Client: An arginine stands out on one loop of my target, a bacterial DDE-type integrase/transposase/recombinase. How does my 67-residue minibinder meet it?

The target sequence: AMGEISEHLLKRRFKARKPNEKWLTDVTEPKGKDGKLYLSPILDLFNREIVAYAMSRRADSEMVKEMLEKAAPRLTAKGTMLHSDQGVLYRTAGYRELLAEHSMVQS

The starting binder: MLYDVFENNFGEIIRTEEEIDSDDKEIIKYSLEVIIDGKRYSFDIDIIIDKETGKMTISLEVEELDN

The two are predicted to dock like this:
Amino acid sequence: AMGEISEHLLKRRFKARKPNEKWLTDVTEPKGKDGKLYLSPILDLFNREIVAYAMSRRADSEMVKEMLEKAAPRLTAKGTMLHSDQGVLYRTAGYRELLAEHSMVQS
Amino acid sequence: MLYDVFENNFGEIIRTEEEIDSDDKEIIKYSLEVIIDGKRYSFDIDIIIDKETGKMTISLEVEELDN
């Protein structure tokens, strides 16, 4: 009972069982001195490798789009989950459309 | 026309050392060398993952390389 609940929670939060099952993304939180250059990577939770990234002097939708376009050739199966926070960059129609075009699941 | 096209050669992000991996967070360290406007830069990148929420935090430090 209790052991089953704990195992369930661990499995749901951050466990990936194969490459390209679960990806994470975010944009750098620059320190005051670094506010001029942003990095937007995609991390594969299975092996902790960076699938793709984009860099820009602006943290905008174009940077995120470039990141996704660079990542798309790495997809191996339908249903890859790409997890992000609730930031405005990840809530655009363009972002949702791009994920859907690649049969990805937004989380 | 392409405002974000520098004379840039973006290399591969490479994991550089062992991570801190605990029940509530993981810290992974990477490096990246790029050429921007003919100058070489080295980036030290820390990615911190909150295992409860999946929230990623990214820290970036840069050093210009003279050669």

Consultant: Every structure and outcome here is a computed prediction, with nothing measured experimentally. That arginine, target R48, forms a salt bridge with binder E26 and a backbone hydrogen bond with binder Y30. Nearby, the binder loop carrying F10, G11 and I13 covers target I50, Y53 and M55. The binder's third strand lies across target L24 to D26, T28, L39, P41 and L43.

Client: Binder E19 sits in a loop with no steady target contact. Would binding be better or worse after E19→I?

Consultant: Much worse, the prediction says. The isoleucine rests against target R48, but the pose shifts, and binder F10, G11 and I13 lose contacts with target Y53 and I50. That probably outweighs the gain. The starting binder remains our working design, the best so far.

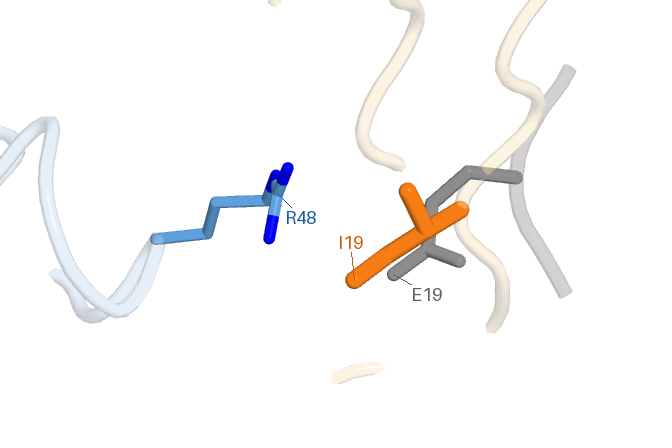
Binder E19→I beside target R48, with the old binder laid onto the new pose, the old side chain gray, the new orange and the target blue. Each close-up shows one of several predicted models, with close polar atoms joined by dashes; a bond that most other predictions lack is treated as absent in the text.

Client: On the first strand, binder I36 grazes target R57; on the second, binder I45 contacts target L39. If the working design acquires I36→E and I45→V, which way does binding move?

Consultant: Sharply downward, most likely. The glutamate finds no steady partner, the valine hardly reaches target L39, and the shifted binder loses loop contacts with target Y53 and I50. Both mutations remove hydrophobic surface, so either could be responsible for the predicted drop.

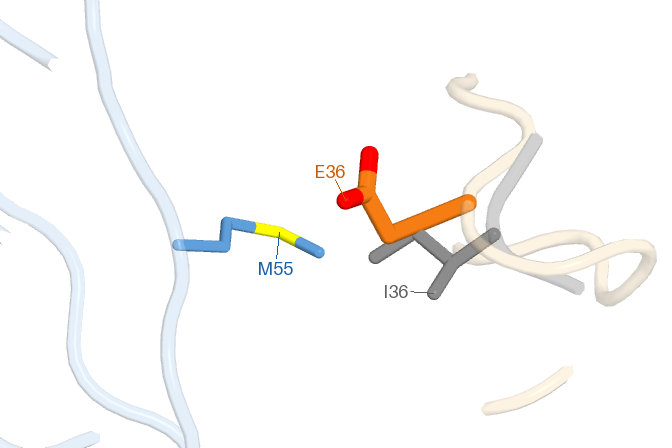
Binder I36→E near target M55, with the old binder laid onto the new pose.

Client: Binder F6, in a loop, has no steady contact. True or false: the F6→Y mutant binds less tightly than the working design.

Consultant: True, it is predicted to bind less tightly. The tyrosine also stays off the target, while the pose shifts and binder V62 meets target P30. These contacts don't explain the decline.

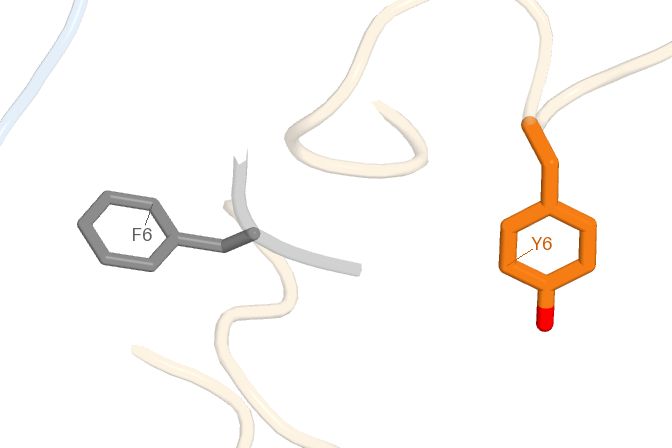
Binder F6→Y, with the old binder laid onto the new pose.

Client: Binder K29, on the first strand, also lacks a steady contact. Better or worse after K29→F?

Consultant: Far worse, as modelled, and the mutant has no reliable placement on the target. An aromatic ring replacing a charge might disturb the binder itself, but there are no contacts to judge by.

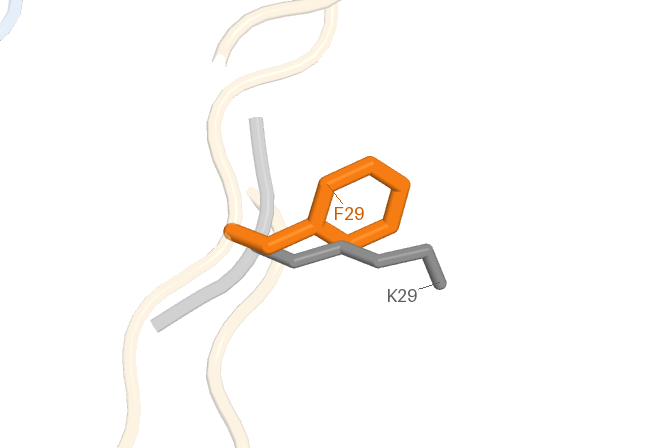
Binder K29→F, with the mutant laid onto the earlier design's pose.

Client: Binder Y30 bonds to target R48's backbone and touches target I50. Binder M56, on the third strand, lies against target L24, T25, D26 and L43. Where would Y30→V with M56→Y take binding?

Consultant: Downward, by the prediction, and in a different pose. The valine touches target R48, and the new tyrosine meets target F14, L24 and H83. Valine has no hydroxyl to keep the hydrogen bond, a plausible cost, though the bulkier ring at binder position 56 may contribute.

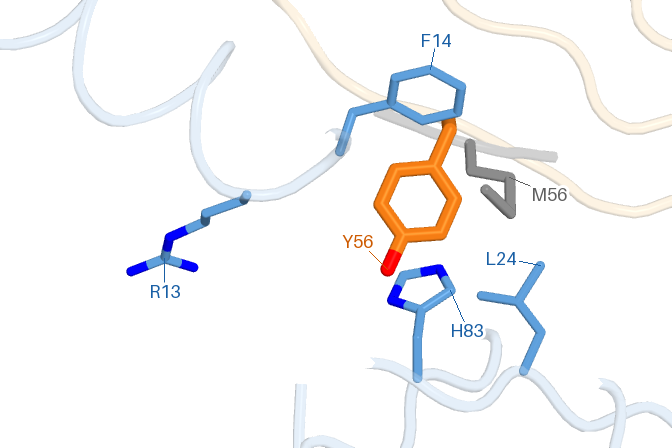
Binder M56→Y among target R13, F14, L24 and H83, with the old binder laid onto the new pose.

Client: Binder G54, on the third strand, just brushes target L24 and H83, and binder E19 has no steady partner. True or false: E19→I with G54→L weakens binding.

Consultant: False; predicted binding is tighter, and this becomes the working design. The leucine nestles against target R13, F14, L24 and H83, while the isoleucine makes no steady contact. The pose shifts, bringing binder E26 against target F14 and putting binder I14 in place of I13 on target I50 and Y53. Since E19→I alone hurts, the likelier explanation is leucine filling a largely hydrophobic space that glycine leaves empty.

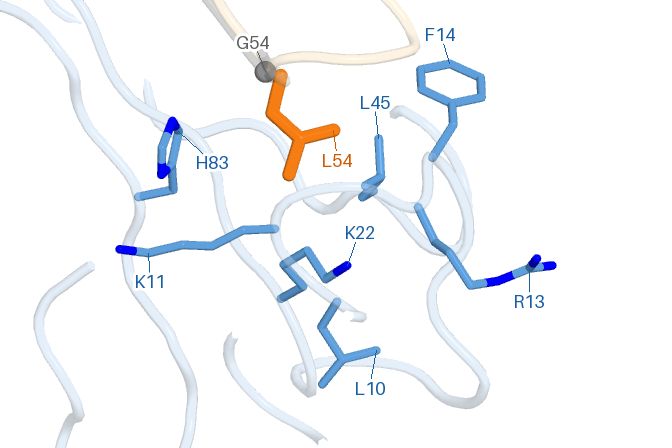
Binder G54→L among target L10, K11, R13, F14, K22, L45 and H83.

Client: Binder F6 still has no steady contact. Would the binder hold on better or worse after F6→H?

Consultant: Better, according to the prediction, so the working design keeps it. Histidine makes no steady contact either, but the pose shifts: binder I13 reclaims target I50 and Y53, and binder L60 gains target L39. The effect looks indirect, and the contacts don't reveal why histidine helps where tyrosine hurts.

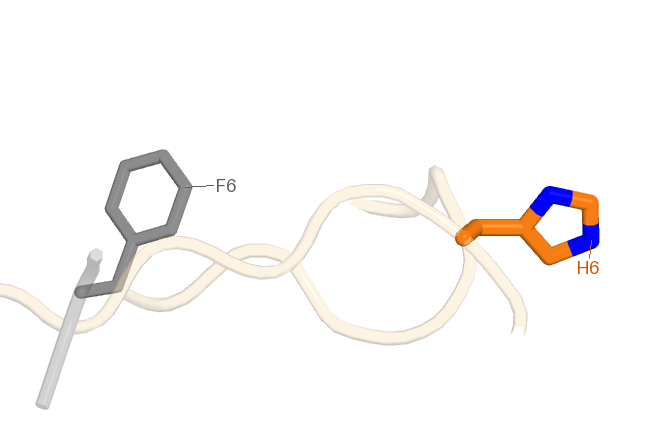
Binder F6→H, with the old binder laid onto the new pose.

Client: Binder L32, on the first strand, leans on target Y53. Supposing L32→F, which direction does binding go?

Consultant: Steeply downward, as computed. The phenylalanine holds no steady contact, and binder I13 loses target I50 and Y53, with binder I14 picking up only the former. The rigid ring probably fits poorly where leucine sits.

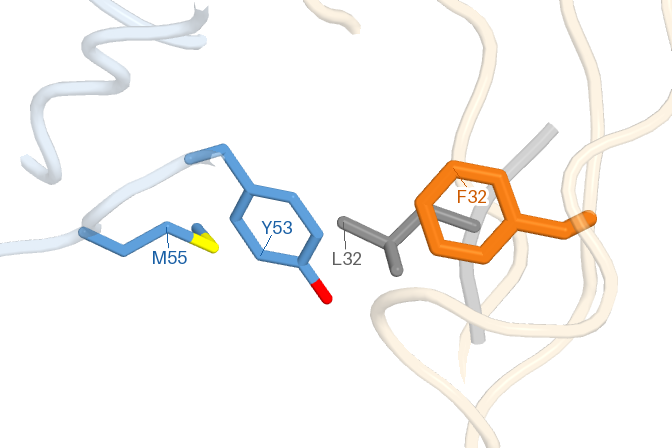
Binder L32→F near target Y53 and M55.

Client: Binder loop residue L2 has no steady contact, while E26, on the first strand, touches target F14 and pairs with target R48. True or false: L2→W with E26→W binds less tightly.

Consultant: True, with a large predicted loss. Binder W2 stays off the target, W26 moves to target L45, and binder G11 loses its hydrogen bond to target Y53. Giving up the salt bridge is the natural suspect, although neither mutation is tested alone.

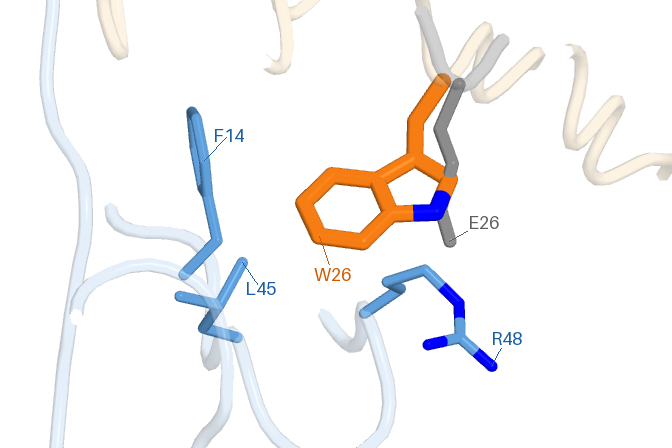
Binder E26→W near target F14, L45 and R48.

Client: Binder I45 contacts target L39, and binder L54 contacts target R13, F14, L24 and H83. Better or worse after I45→L and L54→G?

Consultant: The expected binding is much worse. Binder L45 still reaches target L39, but the glycine only skims target F14, L24 and H83. Emptying that space probably does the damage, though a cost from I45→L can't be excluded.

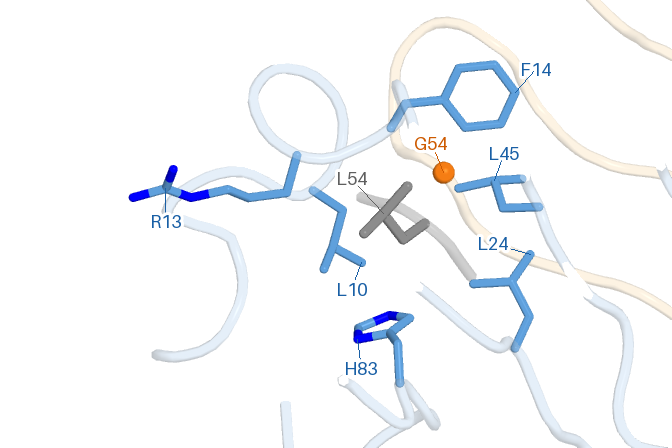
Binder L54→G among target L10, R13, F14, L24, L45 and H83.

Client: In the working design, binder I19 now rests on target R48. Where does binding move with I19→Y?

Consultant: Far downward, the modelling suggests. The tyrosine has no steady contact and the pose shifts. Binder R15 gains hydrogen bonds to the backbone of target N47 and R48, but binder I49 leaves target L24 and L43, and binder K51 leaves target F14. The new bonds apparently can't replace that packing.

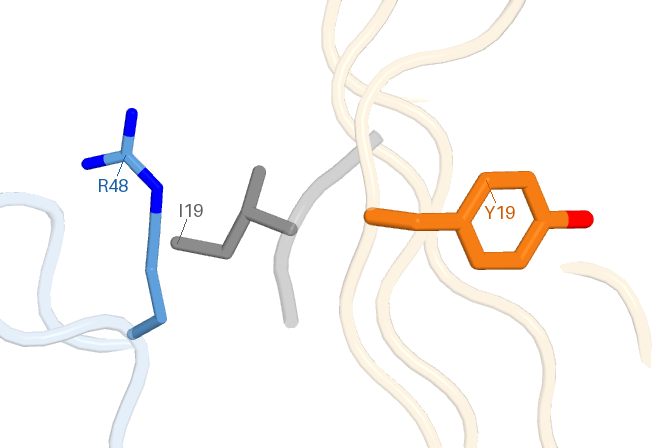
Binder I19→Y near target R48.

Client: Binder F10 lies on target M55, and binder L60, on the third strand, on target T28, P30 and L39. True or false: F10→I with L60→I loosens binding.

Consultant: False; computed binding is roughly equal, and the working design stays. Binder I10 only grazes target Y53, while binder I60 keeps leucine's partners and adds a backbone hydrogen bond with target K31. A loss and a gain may cancel, or both swaps may simply be mild.

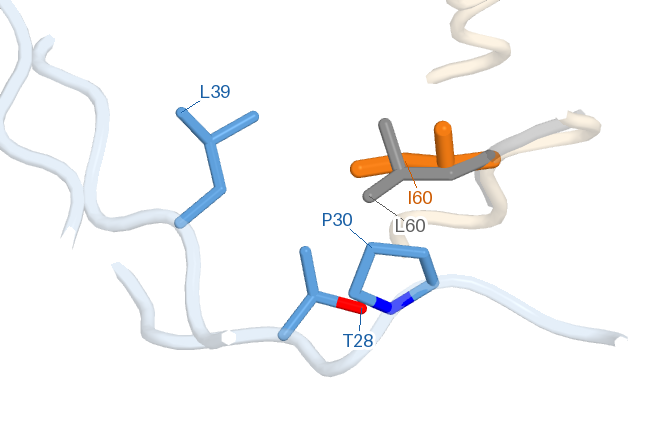
Binder L60→I beside target T28, P30 and L39.

Client: Binder loop residue R15 currently has no steady contact. Would R15→V bind better or worse?

Consultant: Worse, in the prediction. Valine has no steady contact either, but binder G11 loses its bond to target Y53, and binder I14 again displaces I13. A branched side chain here may change how the loop lies.

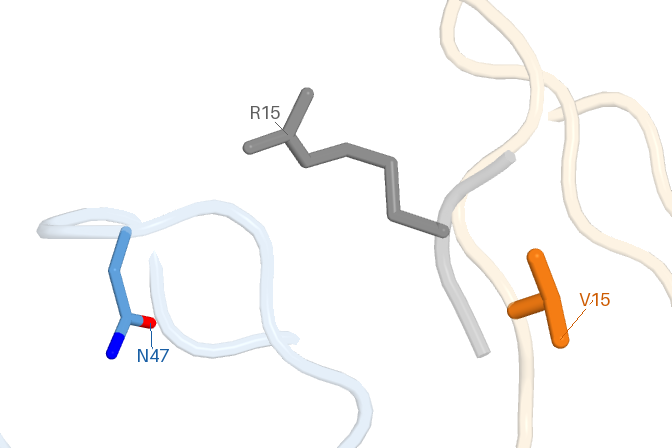
Binder R15→V near target N47.

Client: Binder L2 remains without a steady partner. If the working design acquires L2→Y, where does its binding go?

Consultant: Probably nowhere; the prediction stays flat, so leucine is kept. Tyrosine doesn't engage the target either, which may explain the indifference, though binder L60 slips off target P30.

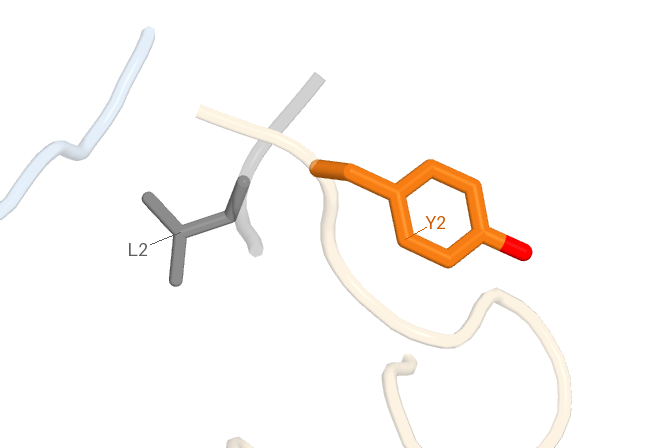
Binder L2→Y, with the old binder laid onto the new pose.

Client: Back to binder F10, on target M55. True or false: the F10→S mutant binds less tightly.

Consultant: True, modelled binding is weaker. Serine scarcely reaches target K70, binder G11 loses its bond to target Y53, and binder I14 takes over from I13. Given that isoleucine is tolerated alongside L60→I, this position seems to want hydrophobic bulk, not necessarily a ring.

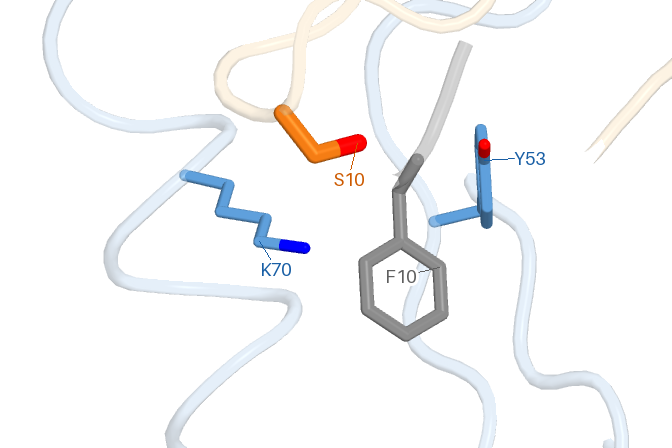
Binder F10→S near target Y53 and K70, with the old binder laid onto the new pose.

Client: Binder I36 now brushes target L37, and binder L60 contacts target T28, P30 and L39. Better or worse after I36→L and L60→A?

Consultant: Better, as predicted, and both enter the working design. The leucine settles against target L37 and M55. The alanine keeps target P30 and bonds backbone to backbone with target K31. The binder's N-terminus also engages, M1 hydrogen bonding with target S56 and R57, and binder L2 touching target E62. Leucine's shape may suit that hydrophobic patch, and alanine may let the strand approach, but their shares can't be separated.

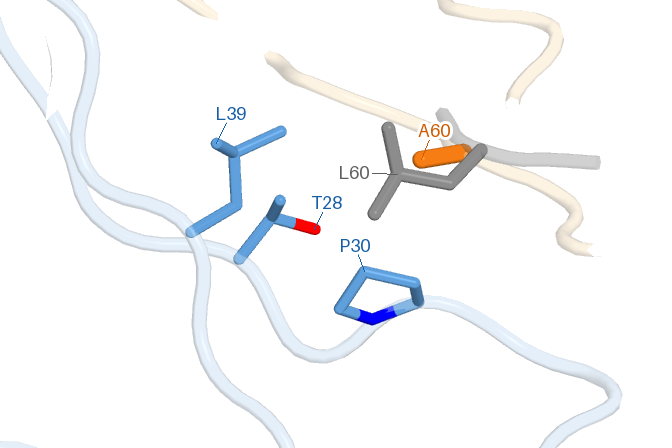
Binder L60→A beside target T28, P30 and L39.

Client: Binder M1 has those backbone bonds, and binder Y30 still holds target R48 and I50. Which way would M1→Q with Y30→D move binding?

Consultant: A long way down, by the prediction. Glutamine makes no steady contact, binder L2 and Y3 lose contacts too, and aspartate hardly touches target I50. Aspartate is probably too short and polar to stand in for tyrosine, but the released N-terminus could matter as much.

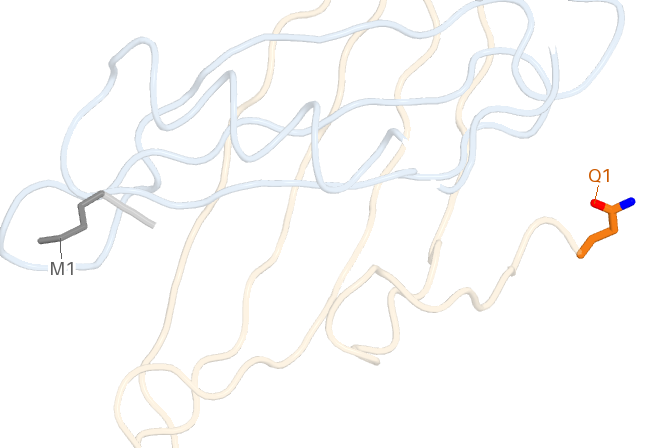
Binder M1→Q, with the old binder laid onto the new pose.

Client: Binder F43, on the second strand, covers target P30, L37 and M55, and binder loop residue K51 rests on target F14. True or false: F43→M with K51→R binds less tightly.

Consultant: True, predicted binding is far weaker. Methionine trades target L37 for L39, arginine only skims target K11 and F14, and the pose shifts. N-terminal contacts are lost, and binder E64 nears the like-charged target D34. Either mutation could be unseating the binder.

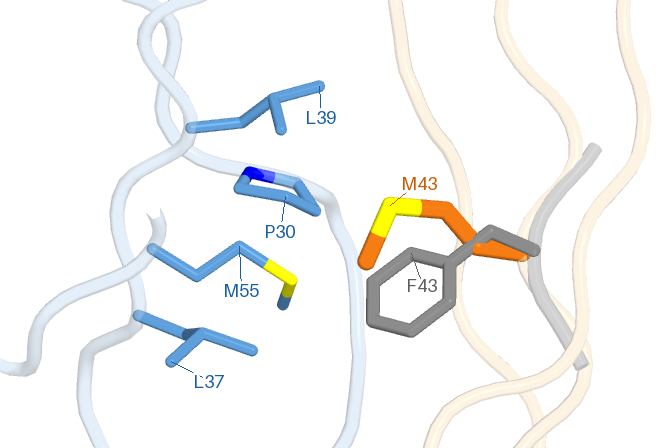
Binder F43→M among target P30, L37, L39 and M55.

Client: Which design comes out best overall?

Consultant: The one carrying F6→H, E19→I, I36→L, G54→L and L60→A. It is predicted to bind far better than the start, with a confidently modelled interface.

Its sequence: MLYDVHENNFGEIIRTEEIIDSDDKEIIKYSLEVILDGKRYSFDIDIIIDKETLKMTISAEVEELDN

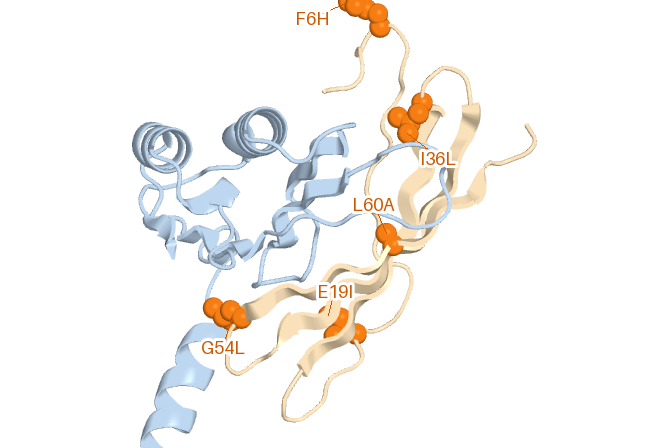
The whole final complex, target pale blue and binder pale orange, with side chains that differ from the start as orange spheres.

Client: So what does this target want from a binder?

Consultant: The predictions favor well-fitted hydrophobic side chains along the binder's strands. Binder I49, L54 and M56 cover the patch around target F14, L24 and L43; binder L36 and F43 cover target L37 and M55. Binder L32, with loop residues F10 and I13, surrounds target Y53, which bonds to binder G11's backbone.

Around target R48, they favor keeping binder E26 for the salt bridge and Y30 for the hydrogen bond, although that evidence comes from paired mutations. Backbone bonds complete the interface, from binder A60 and V62 to target K31, and from binder M1 to target S56 and R57, so a small side chain can serve at binder position 60.

On the binder, they disfavor phenylalanine at 29 or 32, tyrosine at 6 or 19, serine at 10, valine at 15 and probably glycine at 54. Avoid trading established packing for one new contact, and don't assume a residue is free to change because it has no target contact.